# Side-chain swaps in a nanobody against a Sphingomonas gamma-glutamylcyclotransferase family protein

The target is a gamma-glutamylcyclotransferase family protein from Sphingomonas.

Target sequence: MAAKSSRSNGSDLTDPPLRLFAYGTLRDPLVQQRLFGRDLAGKPDALTGYVLASILIGGAIYPILHPGGSGDRVAGTALAVTGNDLAAADAYEGDDYARIAVTLESGRGAFVYVAAGGRE

Starting nanobody, numbered sequentially along the chain: QVQLQESGGGLEQAGDSLRLSCAASGLTFSGYPVGWFRQAPGKEREFVAYISPSGSYTYYTNSVKGRFTISRDNAKNTVYLQMNSLKPEDTAVYYCARQATTDYYPNYIPFAYWGQGTQVTVSS

Co-folded model of the target and the binder:
Amino acid sequence: MAAKSSRSNGSDLTDPPLRLFAYGTLRDPLVQQRLFGRDLAGKPDALTGYVLASILIGGAIYPILHPGGSGDRVAGTALAVTGNDLAAADAYEGDDYARIAVTLESGRGAFVYVAAGGRE
Amino acid sequence: QVQLQESGGGLEQAGDSLRLSCAASGLTFSGYPVGWFRQAPGKEREFVAYISPSGSYTYYTNSVKGRFTISRDNAKNTVYLQMNSLKPEDTAVYYCARQATTDYYPNYIPFAYWGQGTQVTVSS
């Protein structure tokens, strides 16, 4: 593997992308530039079975997901990411969030950040 | 250092509207989250509203949701708080603040740059 990835983000031509379902500040393109050094390709999608709640971190309120019922749905964006991007996102989200694997409403597999220590 | 200057506060009646402005000099709002906070006499400062760096995502404390709107004009280096349907419990000094630039950990990123505040008083 190259020490620094230089691949243009045409990953659906040659490489299957990892996906990250974003419902909060990771959707902001300026956050993406700061964390990942680029804008990420994304498609609208949704996650069922979760509810959107709030958490207080560092004096401000942020969105956070908790398990919900079958009628609950959270809209967001499925972002194309690399393993390095996930490592940066893990550090950005911190200890209040945990990353899990899910299947989105579209049928896409993706990772998502949810409340840490919560049961499914 | 840096200066954030709130303006637009005043005395209002319940049900009125008021628009606060926060202008920055010596630092930029563009690329950074900005928040509005408030402090009533004898109480701790509380979060009111948050706007993401591009302005595309906002959050509000429950007591102001549906009544207050945060917005930003990055070209003017200014952030606003539109306050509708004011209530006496909205009486406070309102502060704007910007998050620090060098920390990627949301749990540890303080709002590091603060204005002097603007008084909003709402009479019944």

All structures here are models, so every effect on binding is a prediction rather than a measurement.

## Y105->F

The first variant removes the hydroxyl from the binder's CDR3 residue Y105, which rests against the target's helical A91. Computed binding goes down relative to the starting design, and the swap is dropped. The variant has no reliable pose. Since phenylalanine keeps the ring, the hydroxyl may contribute, although it has no identified hydrogen-bond partner on the target.

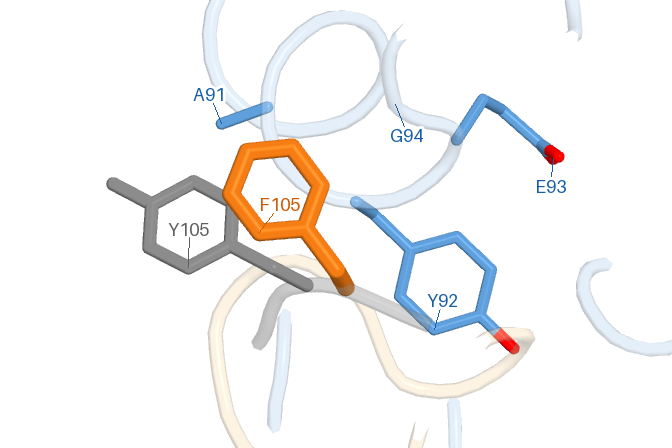
Y105->F near target A91, Y92, E93 and G94, with the old side chain in gray, the new one in orange and the target in blue. Throughout, dashed lines are the polar contacts of just the one model drawn; the description keeps to bonds found in a majority of the models.

## A100->P

The binder's A100, in CDR3, makes no consistent contact with the target. With proline there, the nanobody is predicted to bind much better, and this becomes the best design so far. P100 makes no consistent contact either. Proline restricts backbone rotation, so it may hold CDR3 in a shape that suits the target.

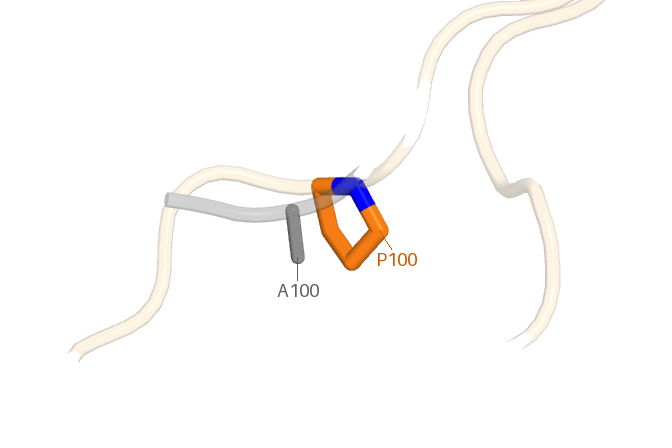
A100->P, with no target residue near enough to be drawn.

## Y57->R

In CDR2 of the best design so far, Y57 lies against target R27 and D28. The predicted effect of arginine is strongly negative, so tyrosine stays. The variant cannot be placed with confidence. Arginine could in principle pair with D28, but it gives up a flat ring and brings positive charge close to R27, and either may outweigh that attraction.

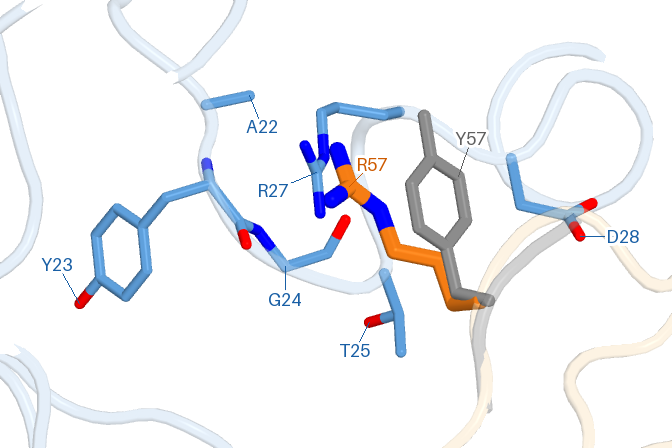
Y57->R overlaid on the earlier design's pose, near target G24, T25, R27 and D28.

## G55->N

This swap adds a side chain to the binder's G55, a CDR2 residue that only grazes target D28. Computed binding falls sharply, and glycine is retained.

N55 also just brushes D28, but its neighbors rearrange. Binder P53 gains packing with D28, while Y57 trades D28 for target G24. Binder Y59 loses both its packing and its hydrogen bond with target T25, and bonds to the backbone of target A53 instead. Glycine may permit a loop shape that keeps these tyrosines well seated.

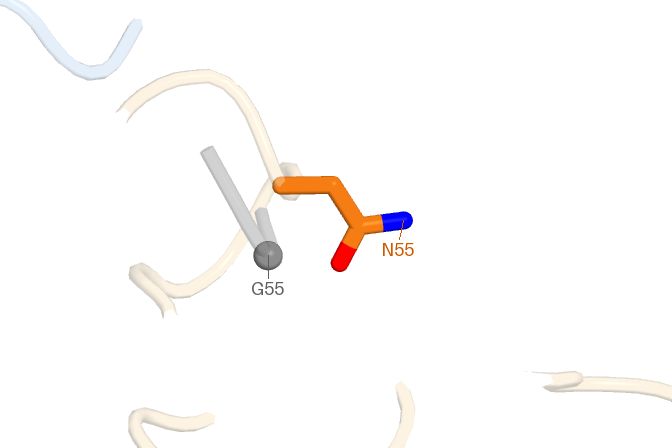
G55->N, with no target residue within drawing range.

## N107->W

The binder's N107, in CDR3, packs against target Y92 and hydrogen-bonds to E93. The tryptophan variant is predicted to bind worse and is set aside. W107 leans on E93, but the hydrogen bond and the Y92 contact are gone, and neighboring binder Y108 no longer touches target G94. The large indole probably keeps the loop from settling against this helical stretch.

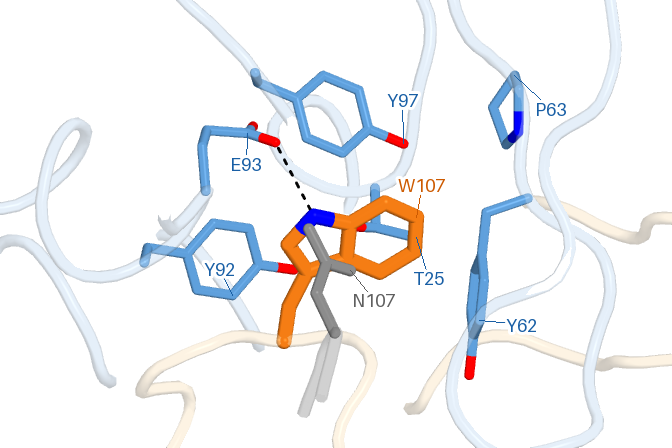
N107->W among target T25, Y62, Y92, E93 and Y97.

## S30->N/Y104->N

Neither the binder's S30 in CDR1 nor its Y104 in CDR3 touches the target consistently. Computed binding goes up with asparagine at both, and the pair joins P100 in the best design so far.

N30 lightly touches target L30, and N104 has no regular partner. The clearer change is at binder Y108, which leaves target G94, packs against Y62 and hydrogen-bonds to E93. That shift may explain the gain, but neither swap can be credited alone.

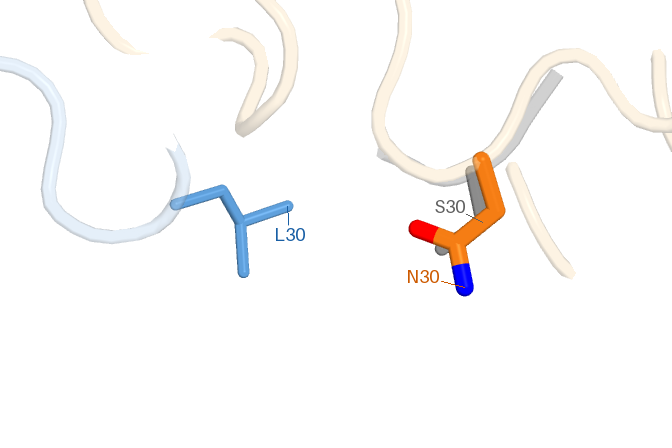
The S30->N swap beside target L30.

## Y105->S/Y108->W

Both swaps replace CDR3 tyrosines. The binder's Y105 now sits against target V31, R34, L35 and Y92, while Y108 packs against I57, Y62, E93 and Y97 and hydrogen-bonds to E93. The predicted effect is strongly negative, and neither swap is kept.

No dependable pose emerges. Serine would leave a largely hydrophobic patch uncovered, and tryptophan would add bulk while removing the hydroxyl suited to E93. The pair does not show which matters more.

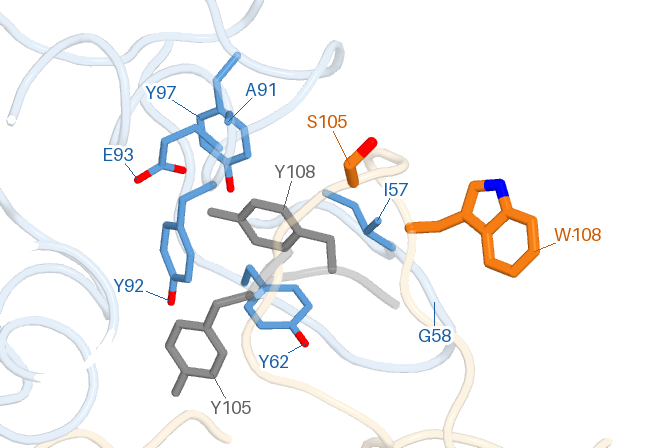
Y105->S/Y108->W superposed on the earlier design's pose, with target I57, Y62, A91, Y92, E93 and Y97.

## Y105->K

Here the binder's Y105 changes alone, replacing the ring that covers target V31, R34, L35 and Y92 with lysine. This variant is predicted to bind much worse and is discarded. Its placement is uncertain, but a flexible cation seems a poor match for nonpolar side chains bordered by R34. Together with the phenylalanine result, this suggests that both the ring and its hydroxyl are useful.

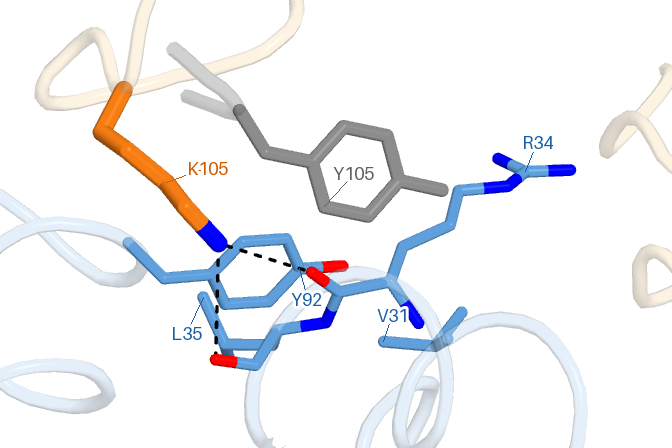
Y105->K facing target V31, R34, L35 and Y92.

## Y108->I

Isoleucine replaces the binder's Y108, which spans target I57, Y62, E93 and Y97. Computed binding drops steeply, so Y108 remains. The modeling settles on no clear pose. Isoleucine is hydrophobic, but it is shorter, is not aromatic and cannot hydrogen-bond to E93 through its side chain, so it probably replaces little of what tyrosine supplies.

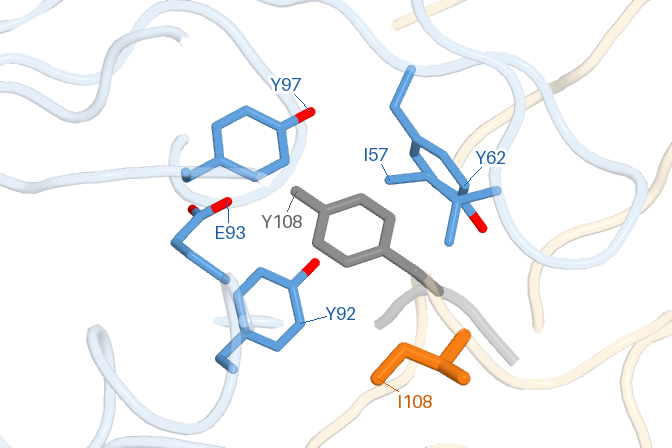
Y108->I with target I57, Y62, Y92, E93 and Y97.

## G31->E

The binder's G31, in CDR1, makes only glancing contact with target L30 and R34. Glutamate has a large negative predicted effect and is not carried forward. A salt bridge to R34 might seem available, yet no convincing pose results. There may be too little room for a side chain, or the loop may need glycine's flexibility.

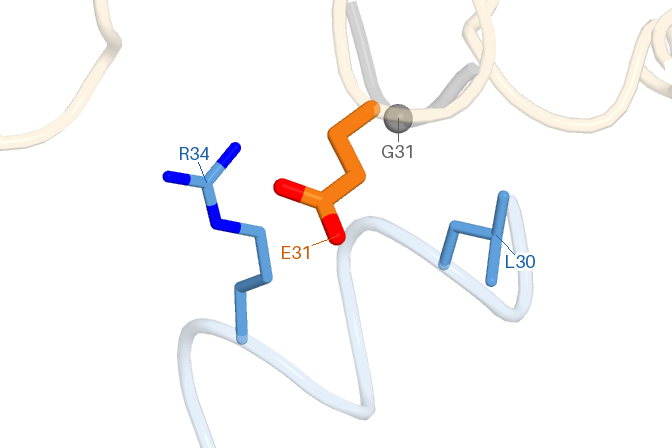
G31->E laid onto the earlier design's pose, next to target L30 and R34.

## P53->S

In CDR2, the binder's P53 nestles against target D28, L30 and V31, where a loop enters a helix. With serine, the nanobody is predicted to bind far worse, and proline is kept. The variant's position on the target is unresolved. Serine offers less nonpolar surface to L30 and V31 and frees the backbone, either of which could loosen the fit.

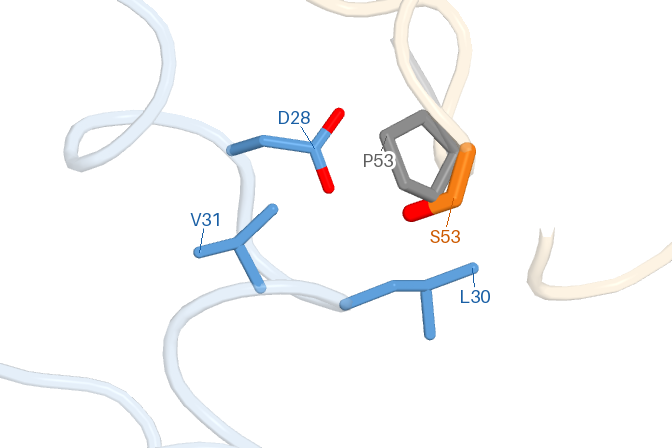
P53->S placed on the earlier design's pose, with target D28, L30 and V31.

## N30->T/Y59->I

This variant changes the binder's N30, which skims target L30, and its CDR2 residue Y59, which packs against target T25 and P63. Computed binding goes down substantially, and both swaps are dropped. There is no trustworthy pose to inspect. Losing the broad ring at 59 is a plausible cause, given its fuller contact, but the effects of the two swaps cannot be separated.

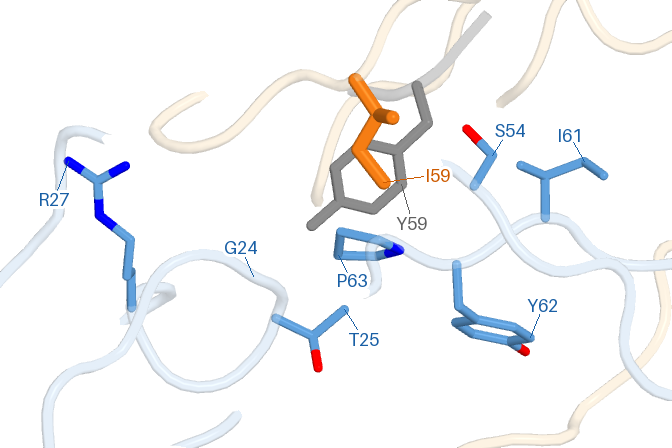
The Y59->I swap near target T25, I61, Y62 and P63.

## F111->Y

The binder's F111, late in CDR3, rests on A60 in a target strand. Adding a hydroxyl gives a strongly negative predicted effect, so phenylalanine stays. The variant lacks a well-defined pose. Alanine's methyl group cannot hydrogen-bond, and the hydroxyl may crowd the site or be buried without a partner.

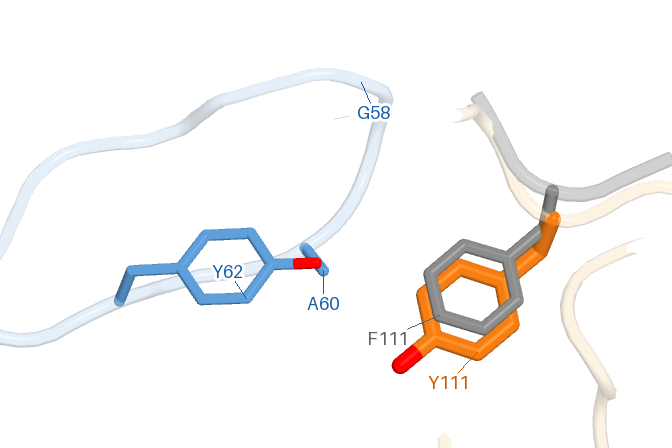
F111->Y beside target G58, A60 and Y62.

## P53->Y

A large aromatic replaces the binder's P53 at its contact with target D28, L30 and V31. The variant is predicted to bind much worse and is not retained. It yields no reliable pose. With serine and tyrosine both disfavored, proline's compact shape and constrained backbone probably matter more than the sheer amount of surface offered.

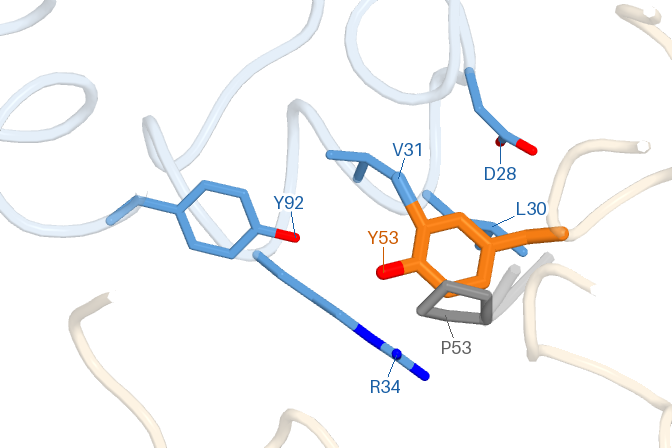
P53->Y with target D28, L30, V31, R34 and Y92.

## N107->A

In the best design so far, the binder's N107 hydrogen-bonds to target T25 and Y92, packs against Y92 and shares a backbone-to-backbone hydrogen bond with it. Computed binding goes up with alanine, making this the new best design so far.

A107 keeps the backbone bond and the packing with Y92 while giving up the side-chain hydrogen bonds, and binder Y59 gains contact with target Y62. Read alongside the tryptophan variant, this suggests that a small residue lets the loop fit closely and that the amide is dispensable.

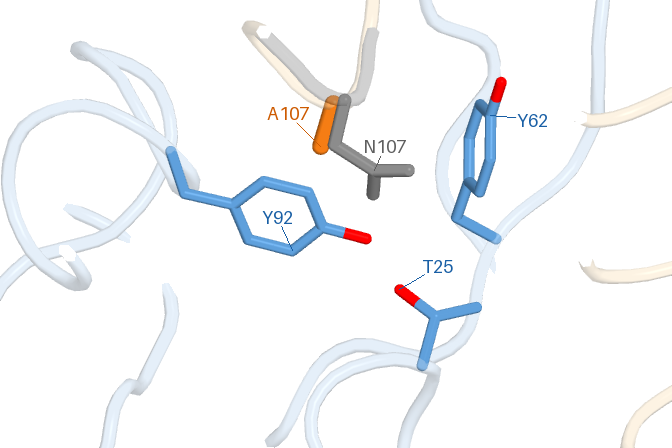
N107->A among target T25, Y62 and Y92.

## P110->L

The binder's CDR3 residue P110 sits against G58 in a target loop. The predicted effect of leucine is large and negative, and P110 is retained. No pose is well supported. Target G58 has no side chain for leucine to pack against, and removing proline may also relax the shape of CDR3.

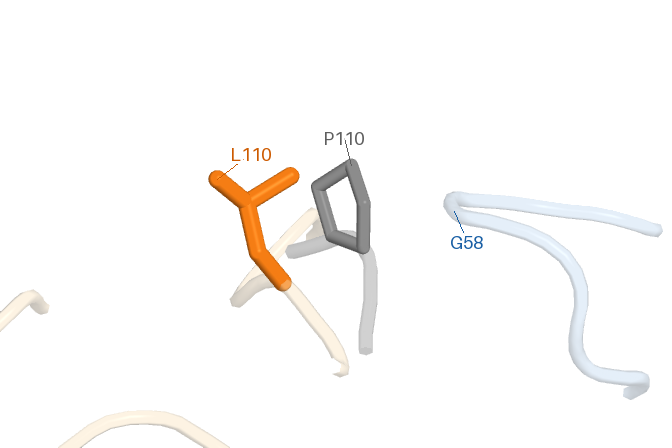
P110->L overlaid on the earlier design's pose, beside target G58.

## F111->D

Aspartate replaces the binder's F111 ring where it meets target A60. Computed binding falls markedly, and the swap is discarded. The complex is again poorly defined. A short, charged side chain probably loses the packing and is costly to bury. Like the tyrosine variant, this points to a preference for a wholly nonpolar residue.

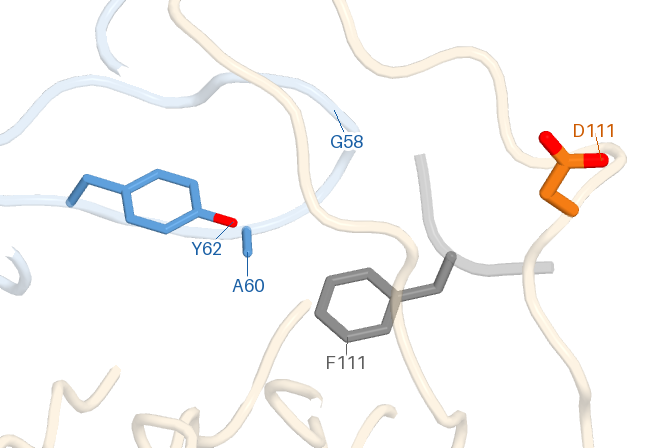
F111->D superposed on the earlier design's pose, near target G58, A60 and Y62.

## Final design

The best design overall carries S30->N/A100->P/Y104->N/N107->A. It is predicted to bind much better than the starting nanobody, and its interface is modeled with confidence.

Final sequence: QVQLQESGGGLEQAGDSLRLSCAASGLTFNGYPVGWFRQAPGKEREFVAYISPSGSYTYYTNSVKGRFTISRDNAKNTVYLQMNSLKPEDTAVYYCARQPTTDNYPAYIPFAYWGQGTQVTVSS

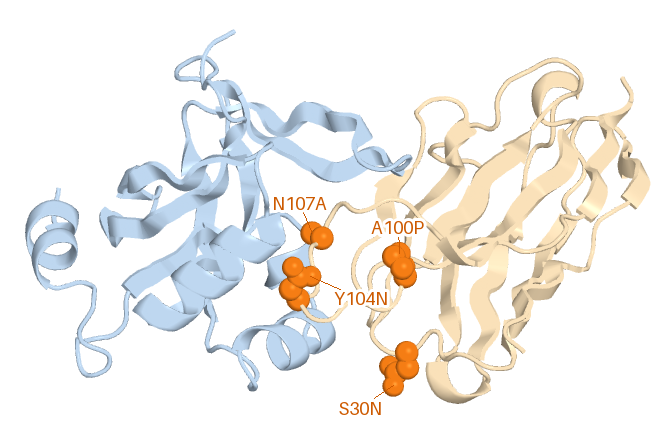
The final complex, with the target in pale blue, the binder in pale orange and the side chains that differ from the start as orange spheres.

## What the predictions favor against this target

In CDR2, the predictions favor a compact loop around target D28. Binder S52 and S54 hydrogen-bond to it, and P53 meets target L30 and V31, with G55 nearby. Binder Y57 lies on target R27 and D28, while Y50 and Y59 cover T25 and Y62. Framework F47 adds packing with target A60 and I61. Of these binder residues, S52, S54, Y50 and F47 are untested, so their roles rest on modeled contacts alone.

In CDR3, the predictions favor tyrosine at 105 against target V31, R34, L35 and Y92, and at 108 against I57, Y62 and Y97 with a hydrogen bond to E93. They also favor a small residue at 107, whose backbone bonds to target Y92, proline at 110 against G58 and phenylalanine at 111 against A60. Binder Q99 and the T102 backbone supply further hydrogen bonds, to target Y62 and R34 respectively. Proline at 100 gives the largest predicted gain without any consistent target contact, and asparagines at 30 and 104 are favored as a pair.

The predictions argue against bulk at binder position 107, polar groups at 111, and replacing the glycines at 31 and 55 or the prolines at 53 and 110. They also disfavor the charged residues tried at 31, 57 and 105, even where an opposite charge lies nearby on the target.